# Nanobody mutations against an Alteromonadales orphan protein

A loop tyrosine, gripped by its backbone, marked the site where a nanobody met its target, an orphan protein from Alteromonadales. The loop continued through an aspartate, two prolines and a glutamate, and the neighbouring helices mixed acidic and hydrophobic side chains. Every structure and binding effect described here was computed rather than measured.

Target sequence: METTEITKAQLLALLTSWKLGEIDAEALQNWMVTHYDPPEVKIGTGEAEWTQEAMNIVMNEYEIAKIAKFRLDNAQYAIDFVNCIESNFNQTKHLFIQDGFSD

Starting nanobody: EVQLVESGGGVVQPGRSLRLSCAASGFTIRYSAMHWVRQAPGKGLEWIGNIRASGRIDYNPSLKSLVTISRDDSTNTLYLQMNSLRAEDTAIYYCAYLRELKPEFNYWGKGTLVTVSS

Structure prediction before any mutation:
């Protein structure tokens, strides 16, 4: 069964589950690999443009990064970015990109 | 229907510049991780660079000084600017949506031919 749409709520639930230790980083990445497919999967339909962009960025970055570099202690940065408003989009994006992953 | 259509190719003299376009339909290019790839006659595929959903751009180090990738969200179009063209830049240029871990989901444009010739 292929998913054709990912909602903000679904993404936030997944990130929260990872933050709380309910799933591990491998499960997080497998979900991102499965669902980040903008040509075939609608991501954030109905959300503001900055929210749709944040969702796509978060999903793409967790899809492509090495699992060992995921920073669980900064999982909140991804959640904050997905929950961004227009005025803090750039700030929350910067924190996620710079500090969501180790060097 | 997802489609990628390249344009802007043609015959150009060495030393000149050329901008290629890739018009996307059926999805939003702004949110997509997109690539430019080329294939010279009788050669394999050569990756030129990508632009991530974040807007971060990575280039093939051997081409970095010659190319610039950009996108225009309002027209849903990806661009490749090529400067100081040389005969060895003669190739078919493709834009593509590439999934390294899921290559069965790749989408390729039809390609646009660039011929650098006196």
């Amino acid at each position: 069964m292929e998913t054709t749409e990912i909602t903000k709520a679904q993404l936030l639930a997944l990130l929260t589950s990872w933050k709380l230790g309910e799933i591990d980083a491998e499960a997080l990445q497998n979900w991102m690999v499965t669902h980040y497919d903008p040509p075939e999967v609608k991501i954030g339909t109905g959300e503001a443009e900055w929210t749709q962009e944040a969702m796509n960025i978060v999903m793409n970055e967790y899809e492509i990064a090495k699992i060992a570099k995921f920073r669980l202690d900064n999982a909140q940065y991804a959640i904050d970015f997905v929950n961004c408003i227009e005025s803090n989009f750039n700030q929350t994006k910067h924190l996620f990109i710079q500090d969501g992953f180790s060097d | 229907e997802v489609q990628l259509v390249e344009s802007g190719g043609g015959v150009v003299q060495p030393g000149r510049s050329l901008r290629l376009s890739c018009a996307a339909s059926g999805f939003t290019i702004r949110y997509s991780a997109m690539h430019w790839v080329r294939q010279a006659p009788g050669k394999g595929l050569e990756w030129i660079g990508n632009i991530r959903a974040s807007g971060r751009i990575d280039y093939n180090p051997s081409l970095k000084s010659l190319v610039t990738i950009s996108r225009d969200d309002s027209t849903n179009t990806l661009y490749l600017q090529m400067n100081s063209l040389r005969a060895e830049d003669t190739a078919i240029y493709y834009c593509a949506y590439l999934r390294e871990l899921k290559p069965e989901f790749n989408y390729w444009g039809k390609g646009t031919l660039v011929t650098v010739s006196s």

Numbering runs sequentially along each chain and follows no antibody scheme. CDR1, CDR2 and CDR3 are the nanobody's binding loops, and all mutations were on the nanobody. Each trial was built on and compared with the baseline, meaning the best design so far.

## Trial 1: Y31R

In CDR1, Y31 lay against target Q52, E53 and N56 and made a backbone hydrogen bond to target Y36. Arginine ranked far lower, and no reliable complex emerged. Although a positive charge looks suited to an acidic helix, the flat ring probably mattered more.

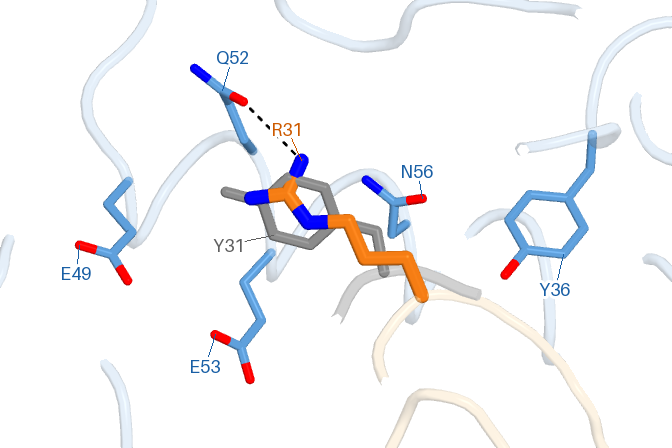
Y31R near target Y36, Q52, E53 and N56, with the old side chain gray, the new one orange and target residues blue. Only one of the repeated predictions is pictured each time, with dashes for its possible hydrogen bonds; the discussion ignores those that don't recur across predictions.

## Trial 2: L101K

L101, in CDR3, rested on target V33. Predicted binding improved with lysine, and this variant became the baseline. K101 kept the V33 contact and added hydrogen bonds to target Q29 and the backbone of E63. Its hydrocarbon stem likely stood in for leucine while its amine reached polar partners.

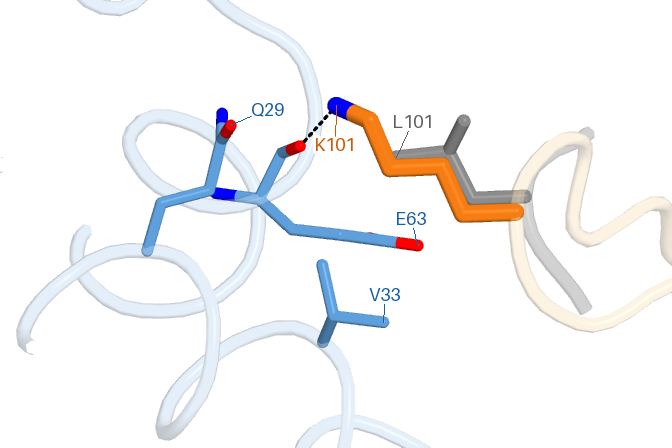
L101K with target Q29, V33 and E63.

## Trial 3: G26N+R52K

G26 in CDR1 grazed target P39, while R52 in CDR2 formed a salt bridge with target E61 and leaned on I64. The pair was predicted to bind far worse and could not be placed with certainty. Lysine may lack the reach of arginine, but losing the flexible glycine could also have been responsible.

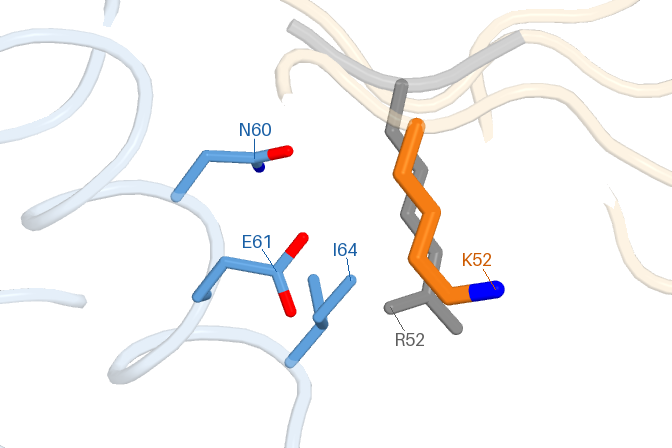
R52K with target N60, E61 and I64.

## Trial 4: Y31N

Asparagine replaced the ring that lay across target Q52, E53 and N56. The variant underperformed in silico. N31 retained the backbone bond to target Y36 and the N56 contact, but seemed too small to cover Q52 and E53.

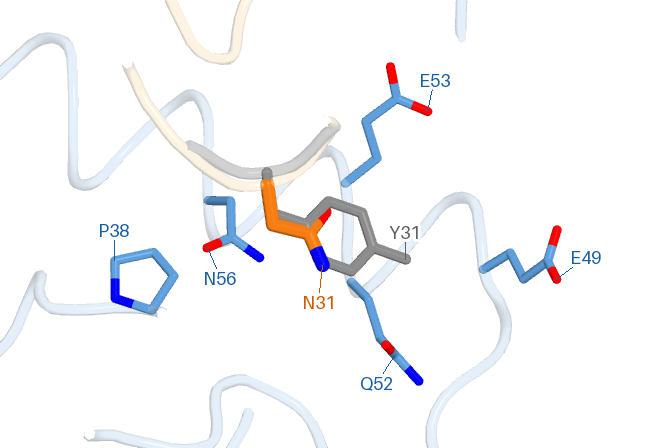
Y31N beside target Q52, E53 and N56.

## Trial 5: Y97W

At the base of CDR3, Y97 hydrogen-bonded to target D37 and pressed against P38 and P39. Tryptophan was expected to hurt greatly. No dependable pose was found, perhaps because the larger ring crowded the target loop.

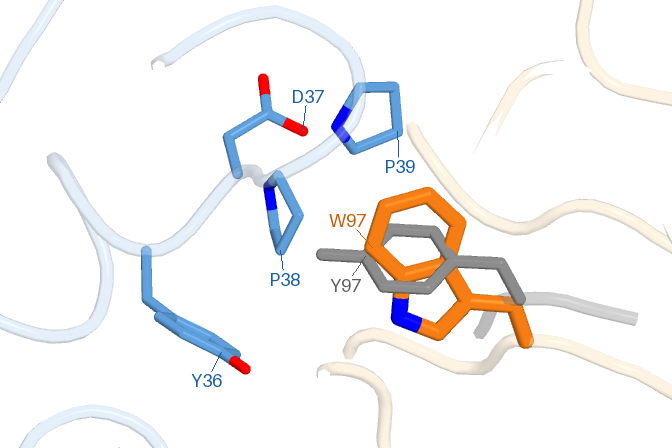
Y97W at target Y36, D37, P38 and P39.

## Trial 6: A33L

A33 in CDR1 had only marginal contact with target Y36 and N60. With leucine, predicted binding was sharply reduced. L33 merely brushed target N60 and I64. Hydrogen bonds appeared elsewhere, but binder V2, Y31 and Y97 lost their packing against target P39, Q52 and P38, respectively, suggesting that the added bulk shifted the nanobody.

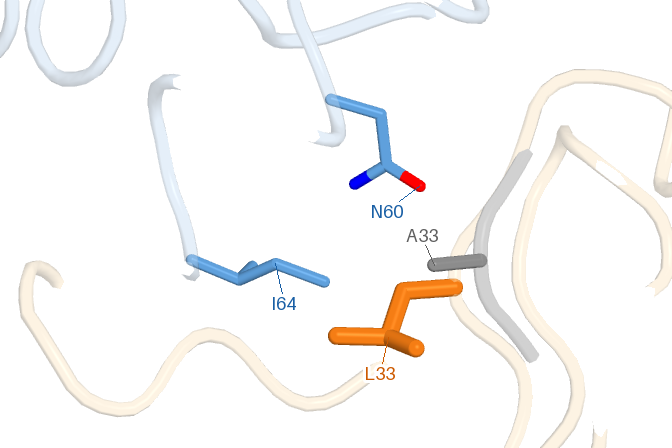
A33L with target N60 and I64.

## Trial 7: S32N+R52S

S32 in CDR1 skimmed target Y36 and P38, and R52 engaged target E61 and I64. Together the mutations ranked far below the baseline, with no convincing binding mode. Serine was probably unable to replace the salt bridge, though the effect of S32N was not separated out.

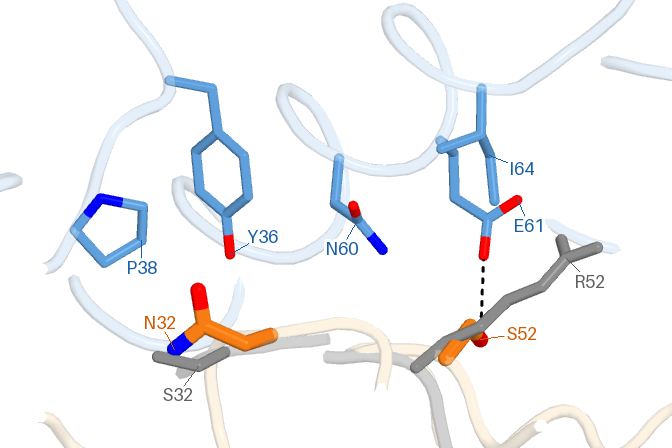
S32N+R52S among target Y36, P38, E61 and I64.

## Trial 8: K101P

K101 contacted target Q29, V33 and the E63 backbone. Proline underperformed by a wide margin in silico. Only its V33 packing survived, and binder K102 lost its own contact with V33. Removing the amine and constraining the CDR3 backbone may both have contributed.

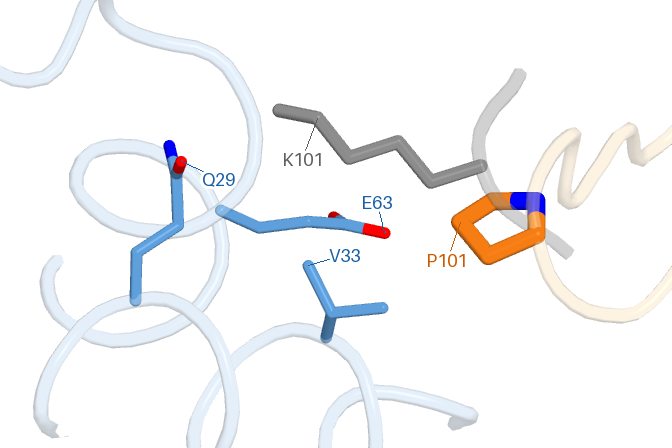
K101P near target Q29, V33 and E63.

## Trial 9: R99V

R99 in CDR3 formed salt bridges with target D37 and E63 and hydrogen bonds to the backbone of V33 and Y36. The valine variant was predicted to bind much worse and yielded no trustworthy complex. A short, nonpolar side chain presumably could not sustain that network.

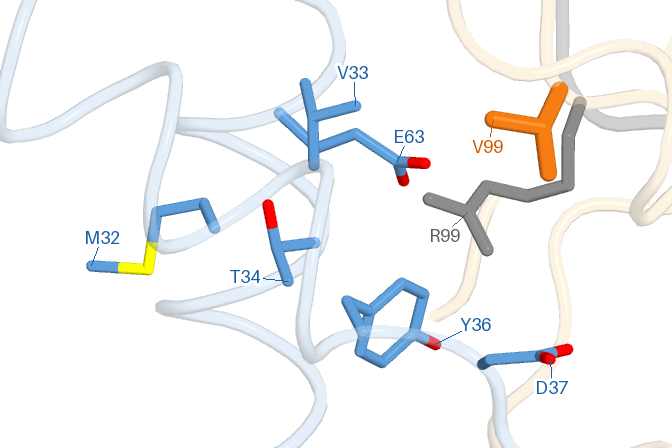
R99V with target V33, Y36, D37 and E63.

## Trial 10: R99Q

Glutamine, polar but neutral, replaced the same arginine between target D37 and E63. It too ranked far lower. Q99 made only faint contact with target Y36, D37 and E63, and binder K101 lost its bond to the E63 backbone. The position apparently needed length and positive charge as well as polarity.

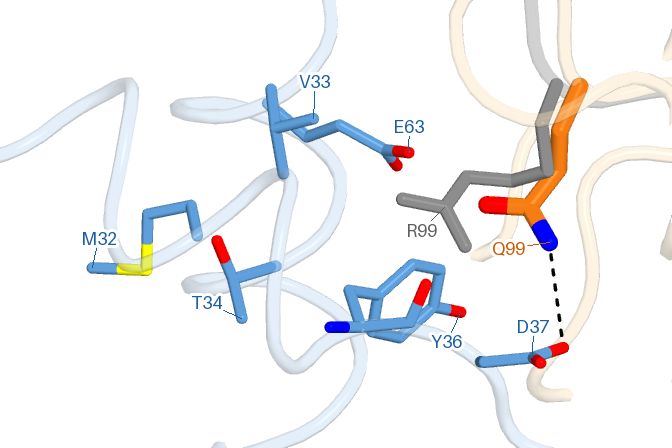
R99Q with target V33, Y36, D37 and E63.

## Trial 11: Y97D

Aspartate took the place of the tyrosine touching target D37, P38 and P39. Predicted binding was greatly reduced, and the nanobody's placement became uncertain. Repulsion from target D37 was a plausible cause.

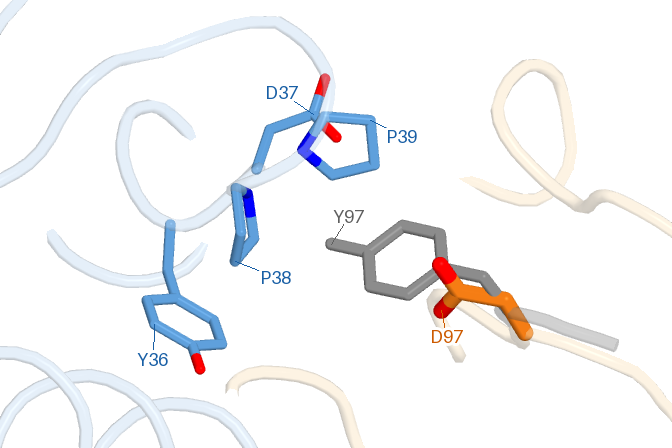
Y97D beside target D37, P38 and P39.

## Trial 12: R30K+Y31F

In CDR1, R30 formed a salt bridge with target E53, and Y31 covered Q52, E53 and N56. The double mutant outperformed the baseline in silico and replaced it. K30 paired with both target E49 and E53, while F31 preserved the tyrosine's contacts. The added salt bridge may explain the gain, but neither mutation was tried alone.

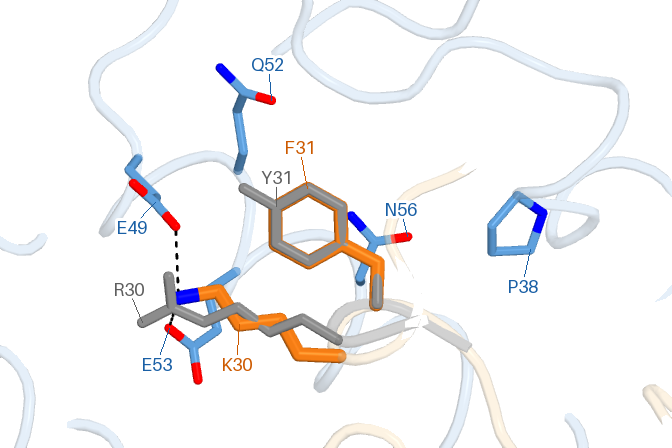
R30K+Y31F along target E49, Q52, E53 and N56.

## Trial 13: K30N+F105L

K30 bridged target E49 and E53, whereas F105 in CDR3 scarcely reached target D37. This combination was expected to hurt. N30 lost the salt bridges, L105 stayed peripheral, and binder S32 gained packing against target P38. The missing charge seemed the likelier cause.

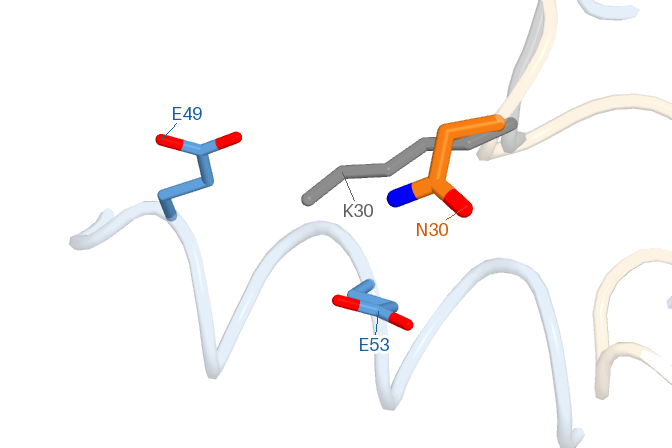
K30N with target E49 and E53.

## Trial 14: Y97N+F105S

Y97 bonded to target D37 and lay on P38 and P39, with F105 at the fringe of D37. The pair ranked higher and was carried forward as the baseline. N97 kept only the P39 contact, and S105 remained marginal. Elsewhere, binder S32 settled on target P38, R99 packed against target E63 and K102 bonded to the target T34 backbone, while K101 lost its bond to target Q29.

The mutated residues' own contacts did not explain the result. Smaller, neutral side chains may have let the surrounding loops seat differently.

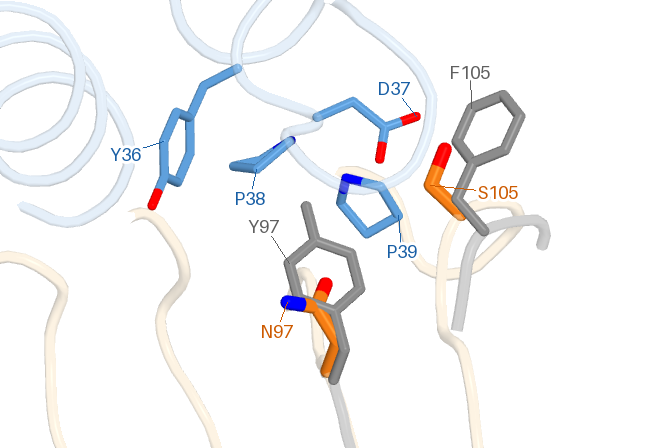
Y97N+F105S at target Y36, D37, P38 and P39.

## Trial 15: Y107D

Y107 in CDR3 rested on target P39 and E40 and hydrogen-bonded to E40. Predicted binding was essentially unchanged, so the baseline kept its tyrosine. D107 put a negative charge near target D37 and E40, while binder F31 gained contact with target P38. Either that gain offset the repulsion or the position contributed little.

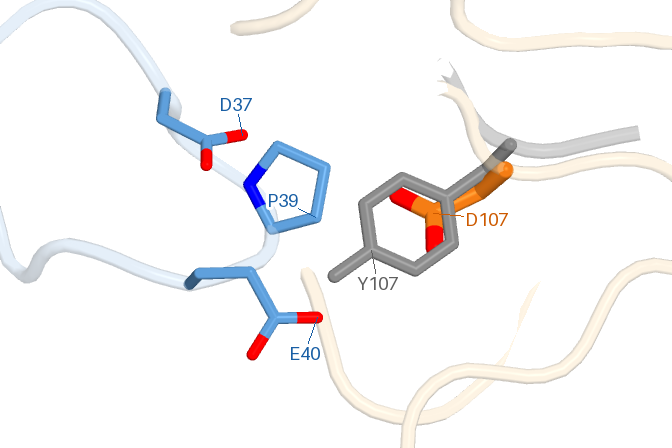
Y107D near target D37, P39 and E40.

## Trial 16: S54Y

S54 in CDR2 sat against target I57 and made a backbone hydrogen bond to target K93. Tyrosine ranked much lower and gave no well-defined complex. There was probably too little room for a ring against the helices.

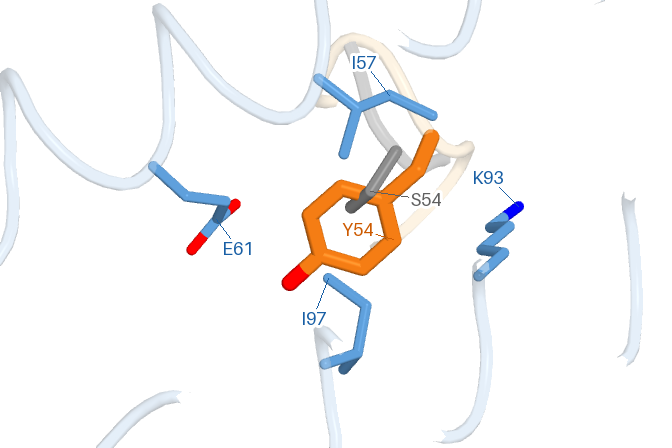
S54Y among target I57, E61, K93 and I97.

## Trial 17: F31L+Y107R

F31 covered target Q52, E53 and N56, and Y107 met target P39 and E40. The variant was predicted to bind far worse. L31 kept target Y36 and N56 but traded Q52 and E53 for P38, and R107 hardly reached E40. Despite new contacts from binder S54 and K102, K30 lost its salt bridge to target E49. Loss of the ring at position 31 would fit the earlier substitutions there, although Y107R may have shared the blame.

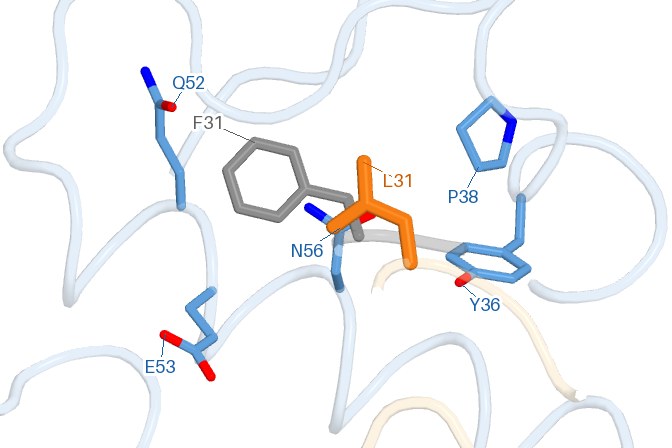
F31L with target Y36, P38, Q52, E53 and N56.

## The final design: R30K+Y31F+Y97N+L101K+F105S

The best design came from trial 14 and included the mutations of trials 2 and 12. It ranked far higher than the start.

Final nanobody: EVQLVESGGGVVQPGRSLRLSCAASGFTIKFSAMHWVRQAPGKGLEWIGNIRASGRIDYNPSLKSLVTISRDDSTNTLYLQMNSLRAEDTAIYYCANLREKKPESNYWGKGTLVTVSS

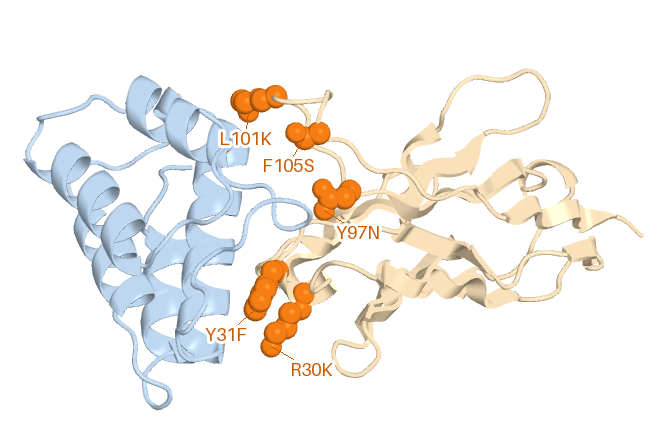
The final complex, with the target pale blue, the nanobody pale orange and side chains that differ from the start as orange spheres.

## What this target wants

The predictions favored long, positively charged side chains at specific binder positions: R99 between target D37 and E63, K101 across target V33 to the E63 backbone, R52 at target E61, and K30 at target E49 and E53. The evidence for the last two came only from paired mutations.

They also favored an aromatic ring at binder position 31, lying over target Q52, E53 and N56 while its backbone held Y36. Binder positions 33 and 54 did best left small. At 97, beside target P39, neutral asparagine was favored in the company of S105, and position 107 tolerated aspartate.

The changes to avoid, by these predictions, were extra bulk at binder positions 33, 54 or 97, an acid at 97, proline at 101, and loss of either the arginine at 99 or the ring at 31. Even on this acidic surface, positive charge appeared to help only where the side chain's shape also fitted.